# Shaping a minibinder against a Bacillaceae cell wall hydrolase

Our target is a cell wall hydrolase from Bacillaceae.

Target sequence: MKESSSTDNRFIKEEEKKLLARLVQAEAKGEPFEGKVAVADVVLNRVEHEQFPDTVKDVIYQKNAFEPVQNGSINEQASNEAVQAVETALIDKEQNEEFLYFYNPETATSQWIFSREVVKKIGNHAFAI

Starting binder: QKLTKKELLKEMKEYIDKNVDKSNLFKNGDEANLYPFVDAFLKSDDDEKLDEAISFLLDILEKDEDYKEAYEFFKKAYAAQ

Co-folded model of the target and the binder:
Amino acid sequence: MKESSSTDNRFIKEEEKKLLARLVQAEAKGEPFEGKVAVADVVLNRVEHEQFPDTVKDVIYQKNAFEPVQNGSINEQASNEAVQAVETALIDKEQNEEFLYFYNPETATSQWIFSREVVKKIGNHAFAI
Amino acid sequence: QKLTKKELLKEMKEYIDKNVDKSNLFKNGDEANLYPFVDAFLKSDDDEKLDEAISFLLDILEKDEDYKEAYEFFKKAYAAQ
Repeated sequence: MKESSSTDNRFIKEEEKKLLARLVQAEAKGEPFEGKVAVADVVLNRVEHEQFPDTVKDVIYQKNAFEPVQNGSINEQASNEAVQAVETALIDKEQNEEFLYFYNPETATSQWIFSREVVKKIGNHAFAI
Repeated sequence: QKLTKKELLKEMKEYIDKNVDKSNLFKNGDEANLYPFVDAFLKSDDDEKLDEAISFLLDILEKDEDYKEAYEFFKKAYAAQ
């Protein structure tokens, strides 16, 4: 019997797609479409990485992982663009760059994140390994 | 009595999880999603990853005077490595 796992499956549960879309909306409101896709990619890349939880839900609800979970904005409806960004990330899941973090270089204060290799910059976000 | 880096990191994380206001971790939303790497690195046997995570948690504690005593305690414990 197979547990609902996203590790070897191109599809995640519909409820997890909706949750991811709400996270993308909350984290990437006002970002270009490609930036929204990249935020979704961070979550999906974490699911595939052995050091992170194995499901989209558990990655998103990992303690202290995403402010929208703490402040409740995760419960707000996702825009159509955020939904489309998640669908794009799931379809174009070719993992040439396995970035696991994103941050705003203009406002971030973490010395740790500044030491990471930035592999992509889109809109206001740097995406790093 | 000497703690391993893993034991030290675990104690620091437990302290921060219990005592530090989440708003201090994500001030102005500019460092979203960074804290979970600590959990990933805690699972690691990689000494450099453990050092990175310990340094990150020290940096969190250093930024806020409310945690000055904890910062000094953990910094000293780390230096005694």

Every structure here, and every gain, loss or lack of change in binding, is a computed estimate rather than a measurement.

## Step 1. Position 22

We begin with Lys22→Val, which is expected to enhance affinity. In the binder's loop after helix 1, lysine lies against the target's Asn64 and Gln70; valine keeps only Asn64. Perhaps a compact side chain costs less to hold still than a flexible one. We carry Val22 forward.

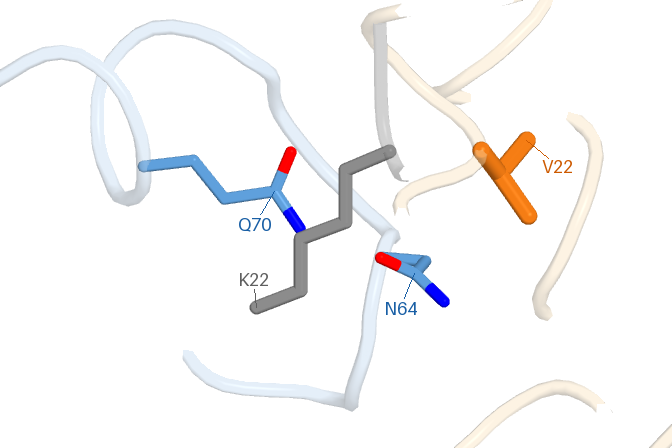
Lys22→Val, with the old side chain gray, the new one orange, and the target's Asn64 and Gln70 blue. These views use one predicted model apiece and draw its polar contacts as dashes; the description keeps to bonds found in a majority of the models.

## Step 2. Positions 28, 29, 34 and 56

With Asn28→Thr/Gly29→Ser/Leu34→Met/Phe56→Asn, the modelled interaction gets far weaker, and no reliable pose emerges. Beforehand, the binder's Gly29 backbone hydrogen-bonds to the target's Glu67, and its Leu34 nestles against the target's Tyr101, Trp112 and Ile113. The other replaced residues make only glancing contact. Disturbing that hydrophobic fit could be costly, but we cannot single out a substitution. We stay with the step 1 design.

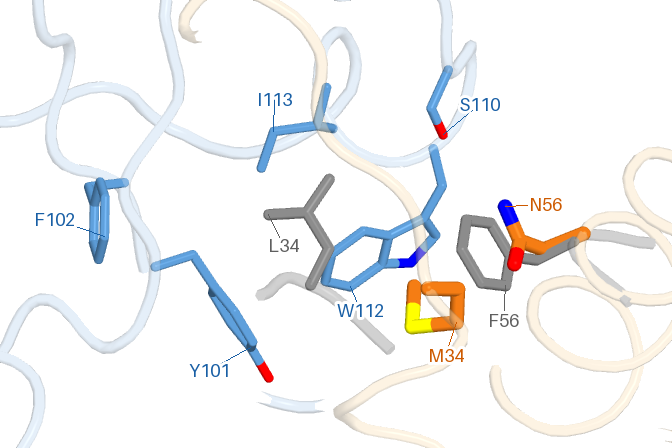
Leu34→Met and Phe56→Asn, laid onto the earlier pose near the target's Tyr101, Trp112 and Ile113.

## Step 3. Positions 35, 40, 52 and 56

Tyr35→Lys/Ala40→Phe/Glu52→Ala/Phe56→Leu is expected to reduce affinity sharply, leaving the binder's placement uncertain. Its Tyr35 rests on the target's Asn64, and its small Ala40 sits against the target's Gln51, where a ring might crowd. In helix 3, alanine cannot reproduce Glu52's hydrogen bond to the target's Trp112 or salt bridge with Arg116. Any of these could matter, and we keep none.

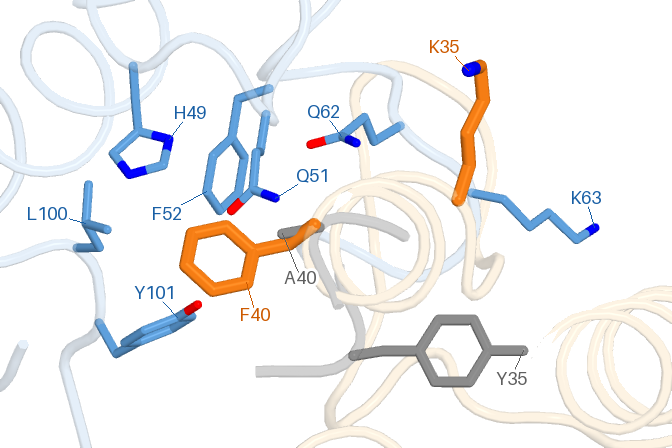
Ala40→Phe and Tyr35→Lys, overlaid on the earlier pose near the target's Gln51, Phe52 and Lys63.

## Step 4. Position 37

Phe37→Leu is expected to give a much weaker binder, with no dependable docking position. From helix 2, the phenylalanine meets the target's Tyr101 and Trp112. Leucine is hydrophobic too, so the likely trouble is shape: its branched end may fit poorly against those rings. Phe37 stays.

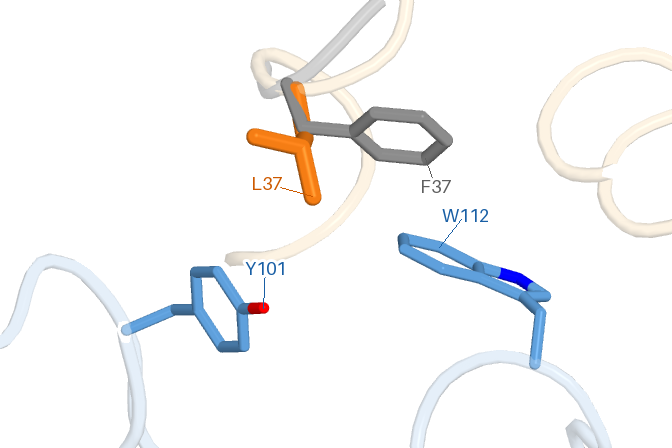
Phe37→Leu beside the target's Tyr101 and Trp112.

## Step 5. Positions 17, 30, 35 and 41

After Asp17→Glu/Asp30→Ala/Tyr35→Phe/Phe41→Tyr, the modelled interaction is essentially unchanged. The binder's Tyr41 still touches the target's Trp112, and its new hydroxyl can reach Arg116 for a hydrogen bond. Phe35 preserves contact with the target's Asn64, while Ala30 touches the target's Ala108 instead of Asn104. But position 17 loses its backbone hydrogen bond to the target's Lys63, and the binder's Glu31 loses some packing. Gains and losses may cancel; we keep the step 1 design.

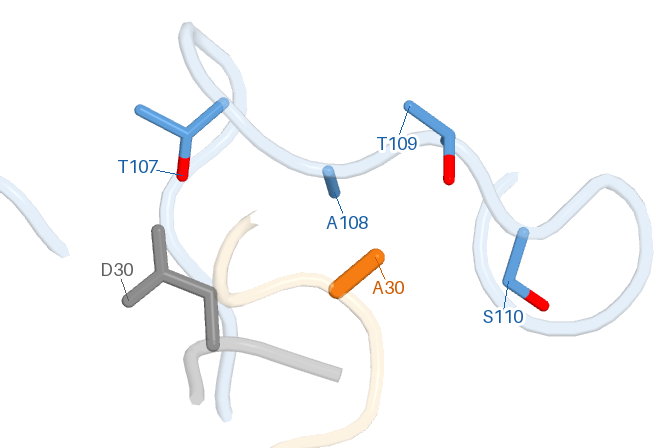
Asp30→Ala near the target's Thr107, Ala108 and Thr109, with the old binder laid onto the new pose.

## Step 6. Positions 26, 30, 31 and 39

Phe26→Thr/Asp30→Leu/Glu31→Tyr/Asp39→Gln makes the modelled interaction far weaker, and the pose becomes unreliable. Look at the binder's Glu31 in helix 2. It lies along the target's Ala108–Ser110 segment and hydrogen-bonds to the backbone of Thr109 and Ser110. Tyrosine probably cannot mimic that carboxylate, though the other substitutions may contribute. We discard the set.

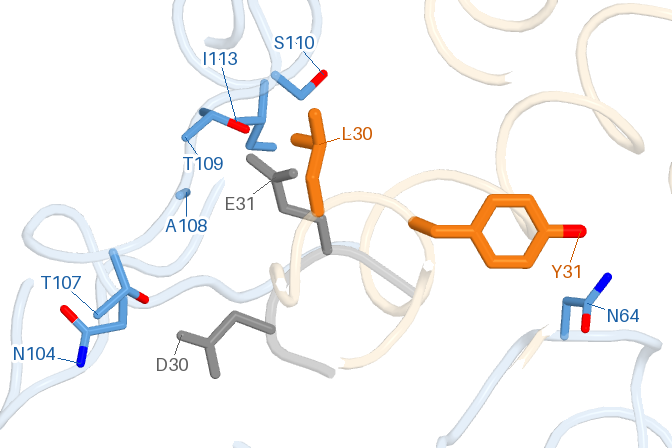
Asp30→Leu and Glu31→Tyr, placed on the earlier pose near the target's Asn104, Thr109 and Ser110.

## Step 7. Positions 33, 36, 39 and 52

Asn33→Asp/Pro36→Arg/Asp39→Asn/Glu52→Ser is expected to reduce affinity greatly; the complex has no trustworthy arrangement. The binder's Asn33 lies against the target's Phe66 and Phe102, hydrogen-bonding to the latter's backbone. Aspartate would put a charge there and remove a hydrogen-bond donor. The binder also gives up Pro36's fit against the target's Gln62 and Ala65, along with Glu52's salt bridge. We cannot separate these effects, and nothing is retained.

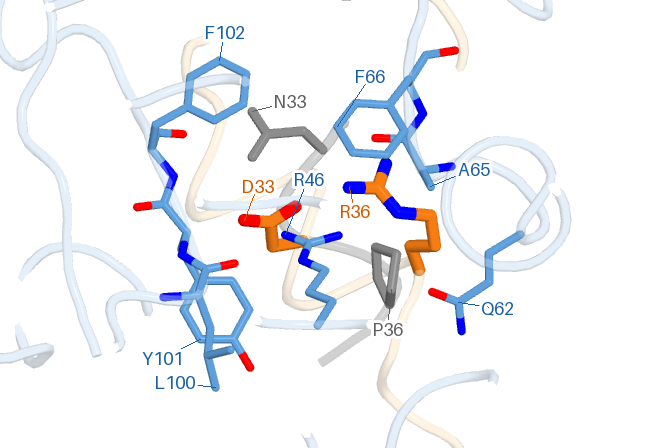
Asn33→Asp and Pro36→Arg, overlaid on the earlier pose near the target's Gln62, Ala65, Phe66 and Phe102.

## Step 8. Position 31

Now take Glu31→Thr alone: this is expected to be a far weaker binder, and its pose is unresolved. Threonine can hydrogen-bond, but it is short and uncharged. It probably cannot reach the target's Thr109 and Ser110 backbone as glutamate does. We keep Glu31.

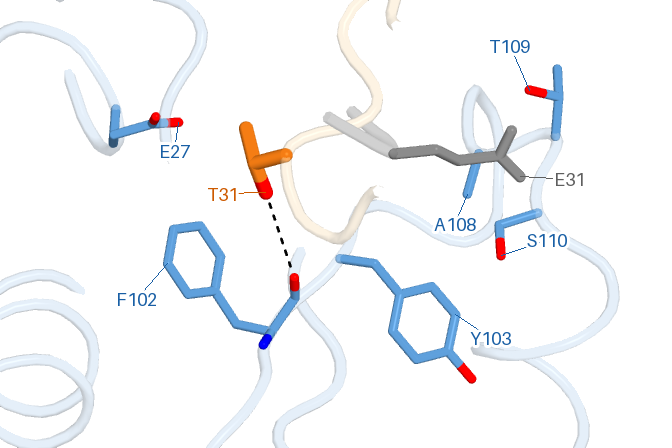
Glu31→Thr beside the target's Ala108, Thr109 and Ser110.

## Step 9. Positions 31, 33, 35 and 36

The modelled interaction gets much weaker with Glu31→His/Asn33→Gln/Tyr35→Lys/Pro36→Arg, and no convincing complex forms. All of these helix 2 positions touch the target. Histidine replaces the carboxylate facing the target's Thr109, glutamine lengthens the amide facing its Phe102, and long positive side chains replace rings near its Asn64 and Ala65. With so much altered, the cause is open. The best design so far stands.

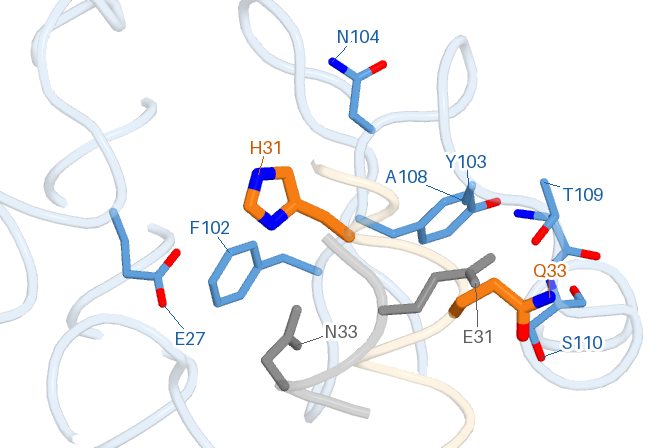
Asn33→Gln and Glu31→His, laid onto the earlier pose near the target's Phe102, Thr109 and Ser110.

## Step 10. Positions 14, 22, 26 and 29

Glu14→Lys/Val22→Lys/Phe26→Leu/Gly29→Pro is expected to reduce affinity heavily, with no credible pose. This reverses step 1 beside the target's Asn64 and alters the backbone that hydrogen-bonds to its Glu67. The binder's Glu14 and Phe26 have no lasting target contact, though they might support its own fold. The contacts don't identify a cause, and we leave the set behind.

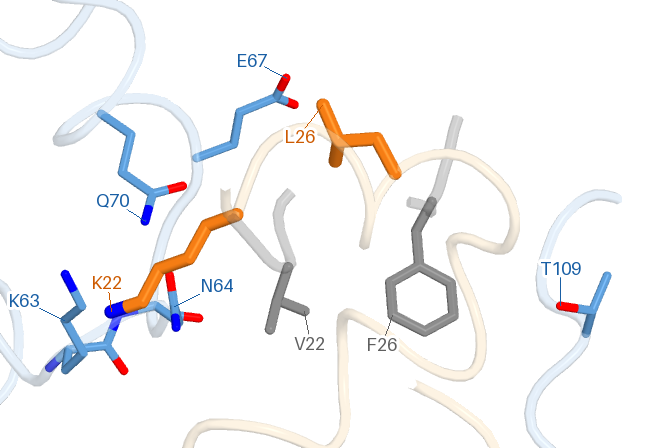
Phe26→Leu and Val22→Lys, placed on the earlier pose near the target's Asn64, Glu67 and Gln70.

## Step 11. Position 39

Asp39→Leu is expected to yield a far weaker binder, one that cannot be placed reliably. Yet this helix 2 aspartate only grazes the target's Gln62, so its contacts hardly explain the loss. Leucine may simply be unsuited to a polar edge. Asp39 remains.

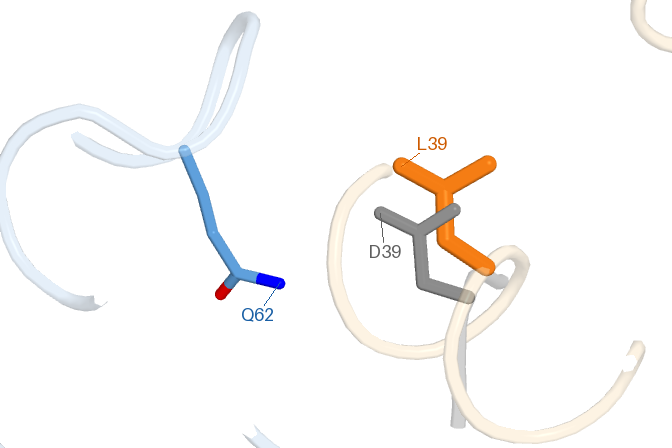
Asp39→Leu next to the target's Gln62.

## Step 12. Position 31

With Glu31→Leu, the modelled interaction becomes far weaker and the docking uncertain. Leucine offers similar bulk, but its side chain cannot hydrogen-bond to the target's Thr109 or Ser110. Together with step 8, this suggests the site needs both reach and a hydrogen-bond acceptor. Glutamate stays.

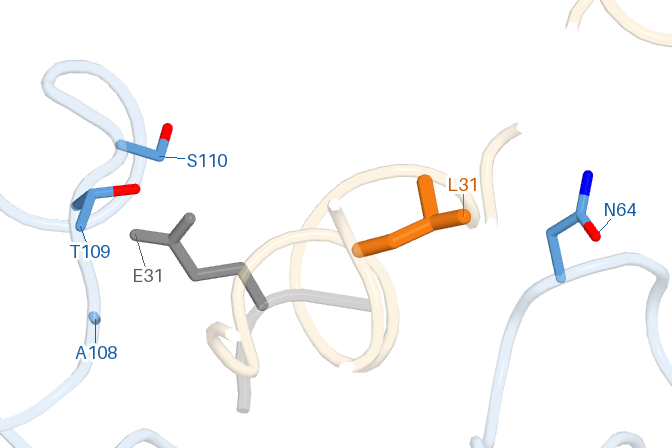
Glu31→Leu facing the target's Ala108, Thr109 and Ser110.

## Step 13. Positions 26, 43, 52 and 56

Phe26→Leu/Lys43→Arg/Glu52→Pro/Phe56→Arg is expected to reduce affinity steeply, and no pose can be trusted. The binder's Lys43 hydrogen-bonds to the target's Gln51 backbone, which arginine might also manage. Proline at 52, however, removes the salt bridge partner of the target's Arg116 and could distort helix 3. That is a plausible but unproven cause. We adopt none of these.

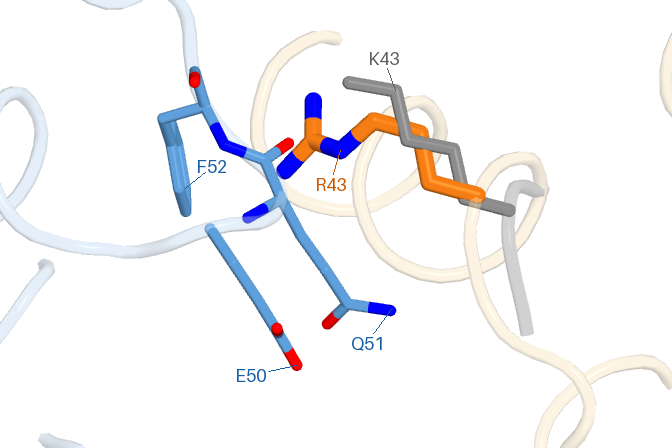
Lys43→Arg, overlaid on the earlier pose near the target's Glu50, Gln51 and Phe52.

## Step 14. Position 29

On its own, Gly29→Pro is expected to enhance affinity. At the start of helix 2, glycine's backbone hydrogen bond to the target's Glu67 gives way to contact from the proline ring. Nearby, the binder's Glu31 trades a hydrogen bond to the target's Thr109 for one to Ser110 and loses some packing, while its Phe56 settles against the target's Ser110.

Proline often suits a helix's first turn, and may stiffen this one in a useful shape. So the loss in step 10 likely involved the accompanying substitutions. Pro29 joins Val22 in the best design so far.

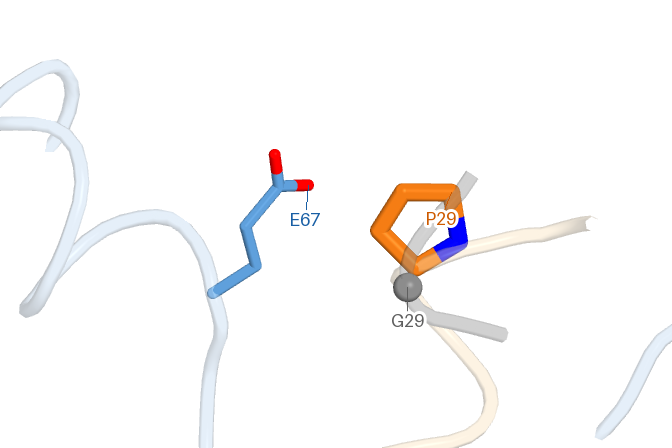
Gly29→Pro beside the target's Glu67.

## Step 15. Position 30

Asp30→Ser makes the modelled interaction weaker. The binder's aspartate now rests on the target's Phe102, close to the negative Glu27 and Glu67, so you might expect removing its charge to help. But serine only brushes the target's Glu27 and Phe102, and the binder's Lys63 loses its hydrogen bond to the target's Thr109. Lost contact may outweigh any relief from repulsion. We retain Asp30.

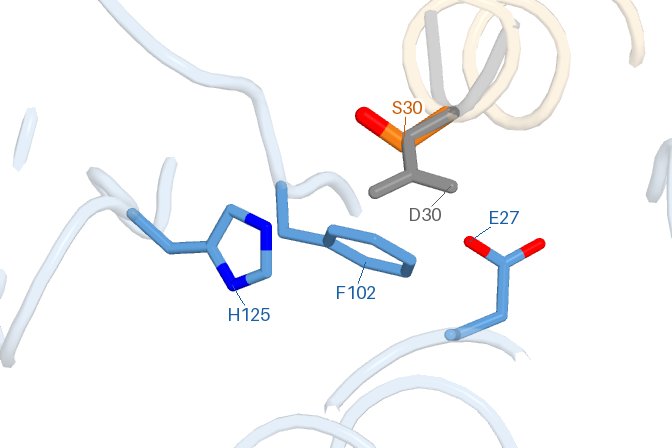
Asp30→Ser near the target's Glu27 and Phe102.

## Step 16. Positions 21, 31, 33 and 52

Asp21→Ser/Glu31→Ile/Asn33→Asp/Glu52→Ala is expected to produce a much weaker binder, lacking a well-defined pose. The binder's Asp21 is marginal to the interface, but the others hold polar links to the target: Glu31 to Thr109 and Ser110, Asn33 to Arg46 and Phe102, and Glu52 to Trp112 and Arg116. Judging by step 12, isoleucine at 31 might suffice to explain this. The step 14 design stands.

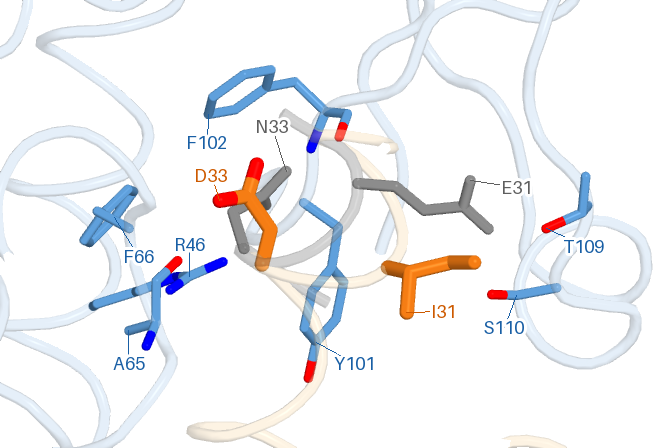
Asn33→Asp and Glu31→Ile, laid onto the earlier pose near the target's Arg46, Phe102, Thr109 and Ser110.

## Step 17. Position 30

Asp30→Lys is expected to reduce affinity greatly. Lysine does replace the like-charge pairing with a salt bridge and a backbone hydrogen bond to the target's Glu27. However, the binder's Asn33 gains a bond to that same glutamate while losing its bonds to the target's Arg46, and the binder's Ser23 leaves the target's Glu67. An attractive local pair seems to come at the expense of its neighbours. Aspartate stays.

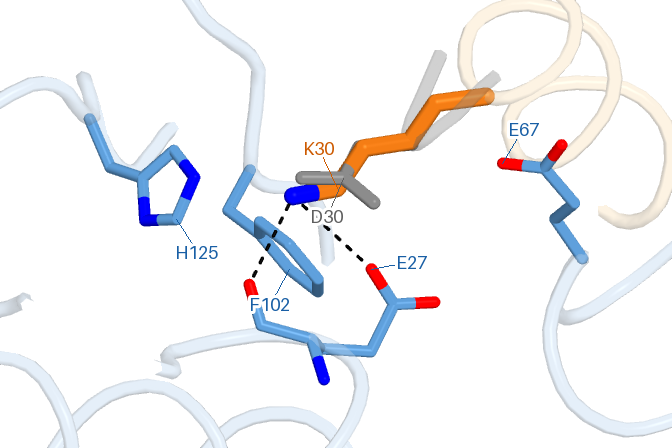
Asp30→Lys near the target's Glu27, Glu67 and Phe102.

## Step 18. Positions 18, 28, 37 and 59

With Lys18→Glu/Asn28→Asp/Phe37→Met/Asp59→Glu, the modelled interaction gets much stronger. The binder's Met37 keeps contact with the target's Tyr101 and Trp112; unbranched and flexible, it may adapt where leucine could not. In helix 3, the longer Glu59 reaches the target's Gln111 backbone for a new hydrogen bond, and in helix 2, Ala40 gains contact with the target's Phe52.

Meanwhile, binder position 28 loses its hydrogen bond to the target's Thr107, and position 18 still has no persistent contact. The credit belongs to the set, and we carry all of it forward.

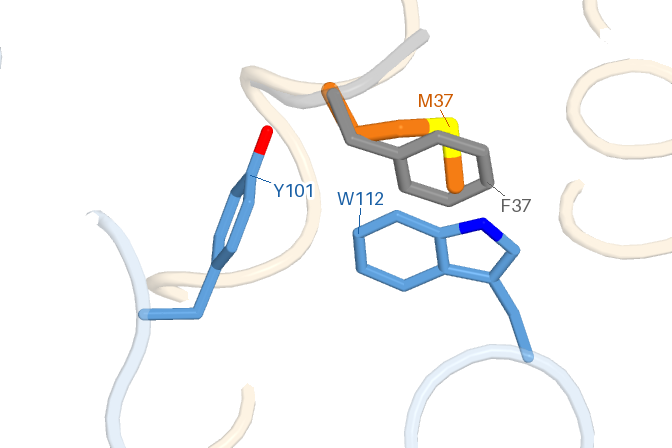
Phe37→Met beside the target's Tyr101 and Trp112.

## What this target wants

The best design overall carries Lys18→Glu/Lys22→Val/Asn28→Asp/Gly29→Pro/Phe37→Met/Asp59→Glu, and is expected to be a far stronger binder than the starting one.

Final binder: QKLTKKELLKEMKEYIDENVDVSNLFKDPDEANLYPMVDAFLKSDDDEKLDEAISFLLEILEKDEDYKEAYEFFKKAYAAQ

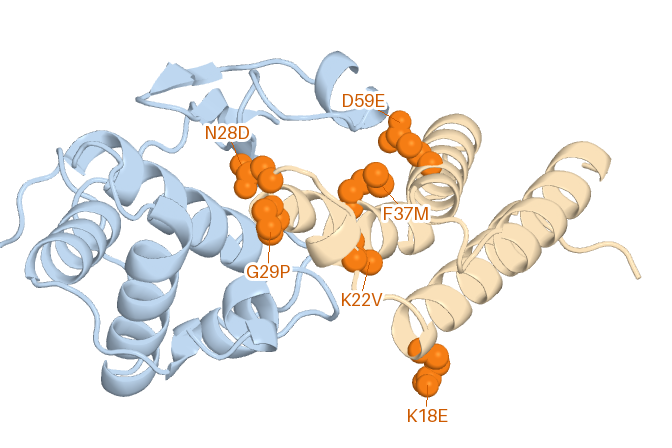
The final complex, with the target pale blue, the binder pale orange and the substituted side chains as orange spheres.

The predictions favor an interface carried by the binder's helix 2. Position 31 needs glutamate's reach and carboxylate for the target's Thr109 and Ser110 backbone. Hydrophobic side chains at 34, 37 and 41 cover the target's patch around Tyr101 and Trp112, with phenylalanine or methionine suiting 37. Asn33 links to the target's Arg46, Ala65 and Phe102, and helix 3 offers Glu52 to its Trp112 and Arg116; both look worth preserving, though neither is changed alone.

Around that core, the predictions favor compact valine at binder position 22 and proline at 29, with glutamate at 59 supported only as part of a set. They disfavor threonine or leucine at 31, leucine at 37 or 39, and serine or lysine at 30. Above all, they warn against gaining a salt bridge at the cost of the surrounding hydrogen bonds.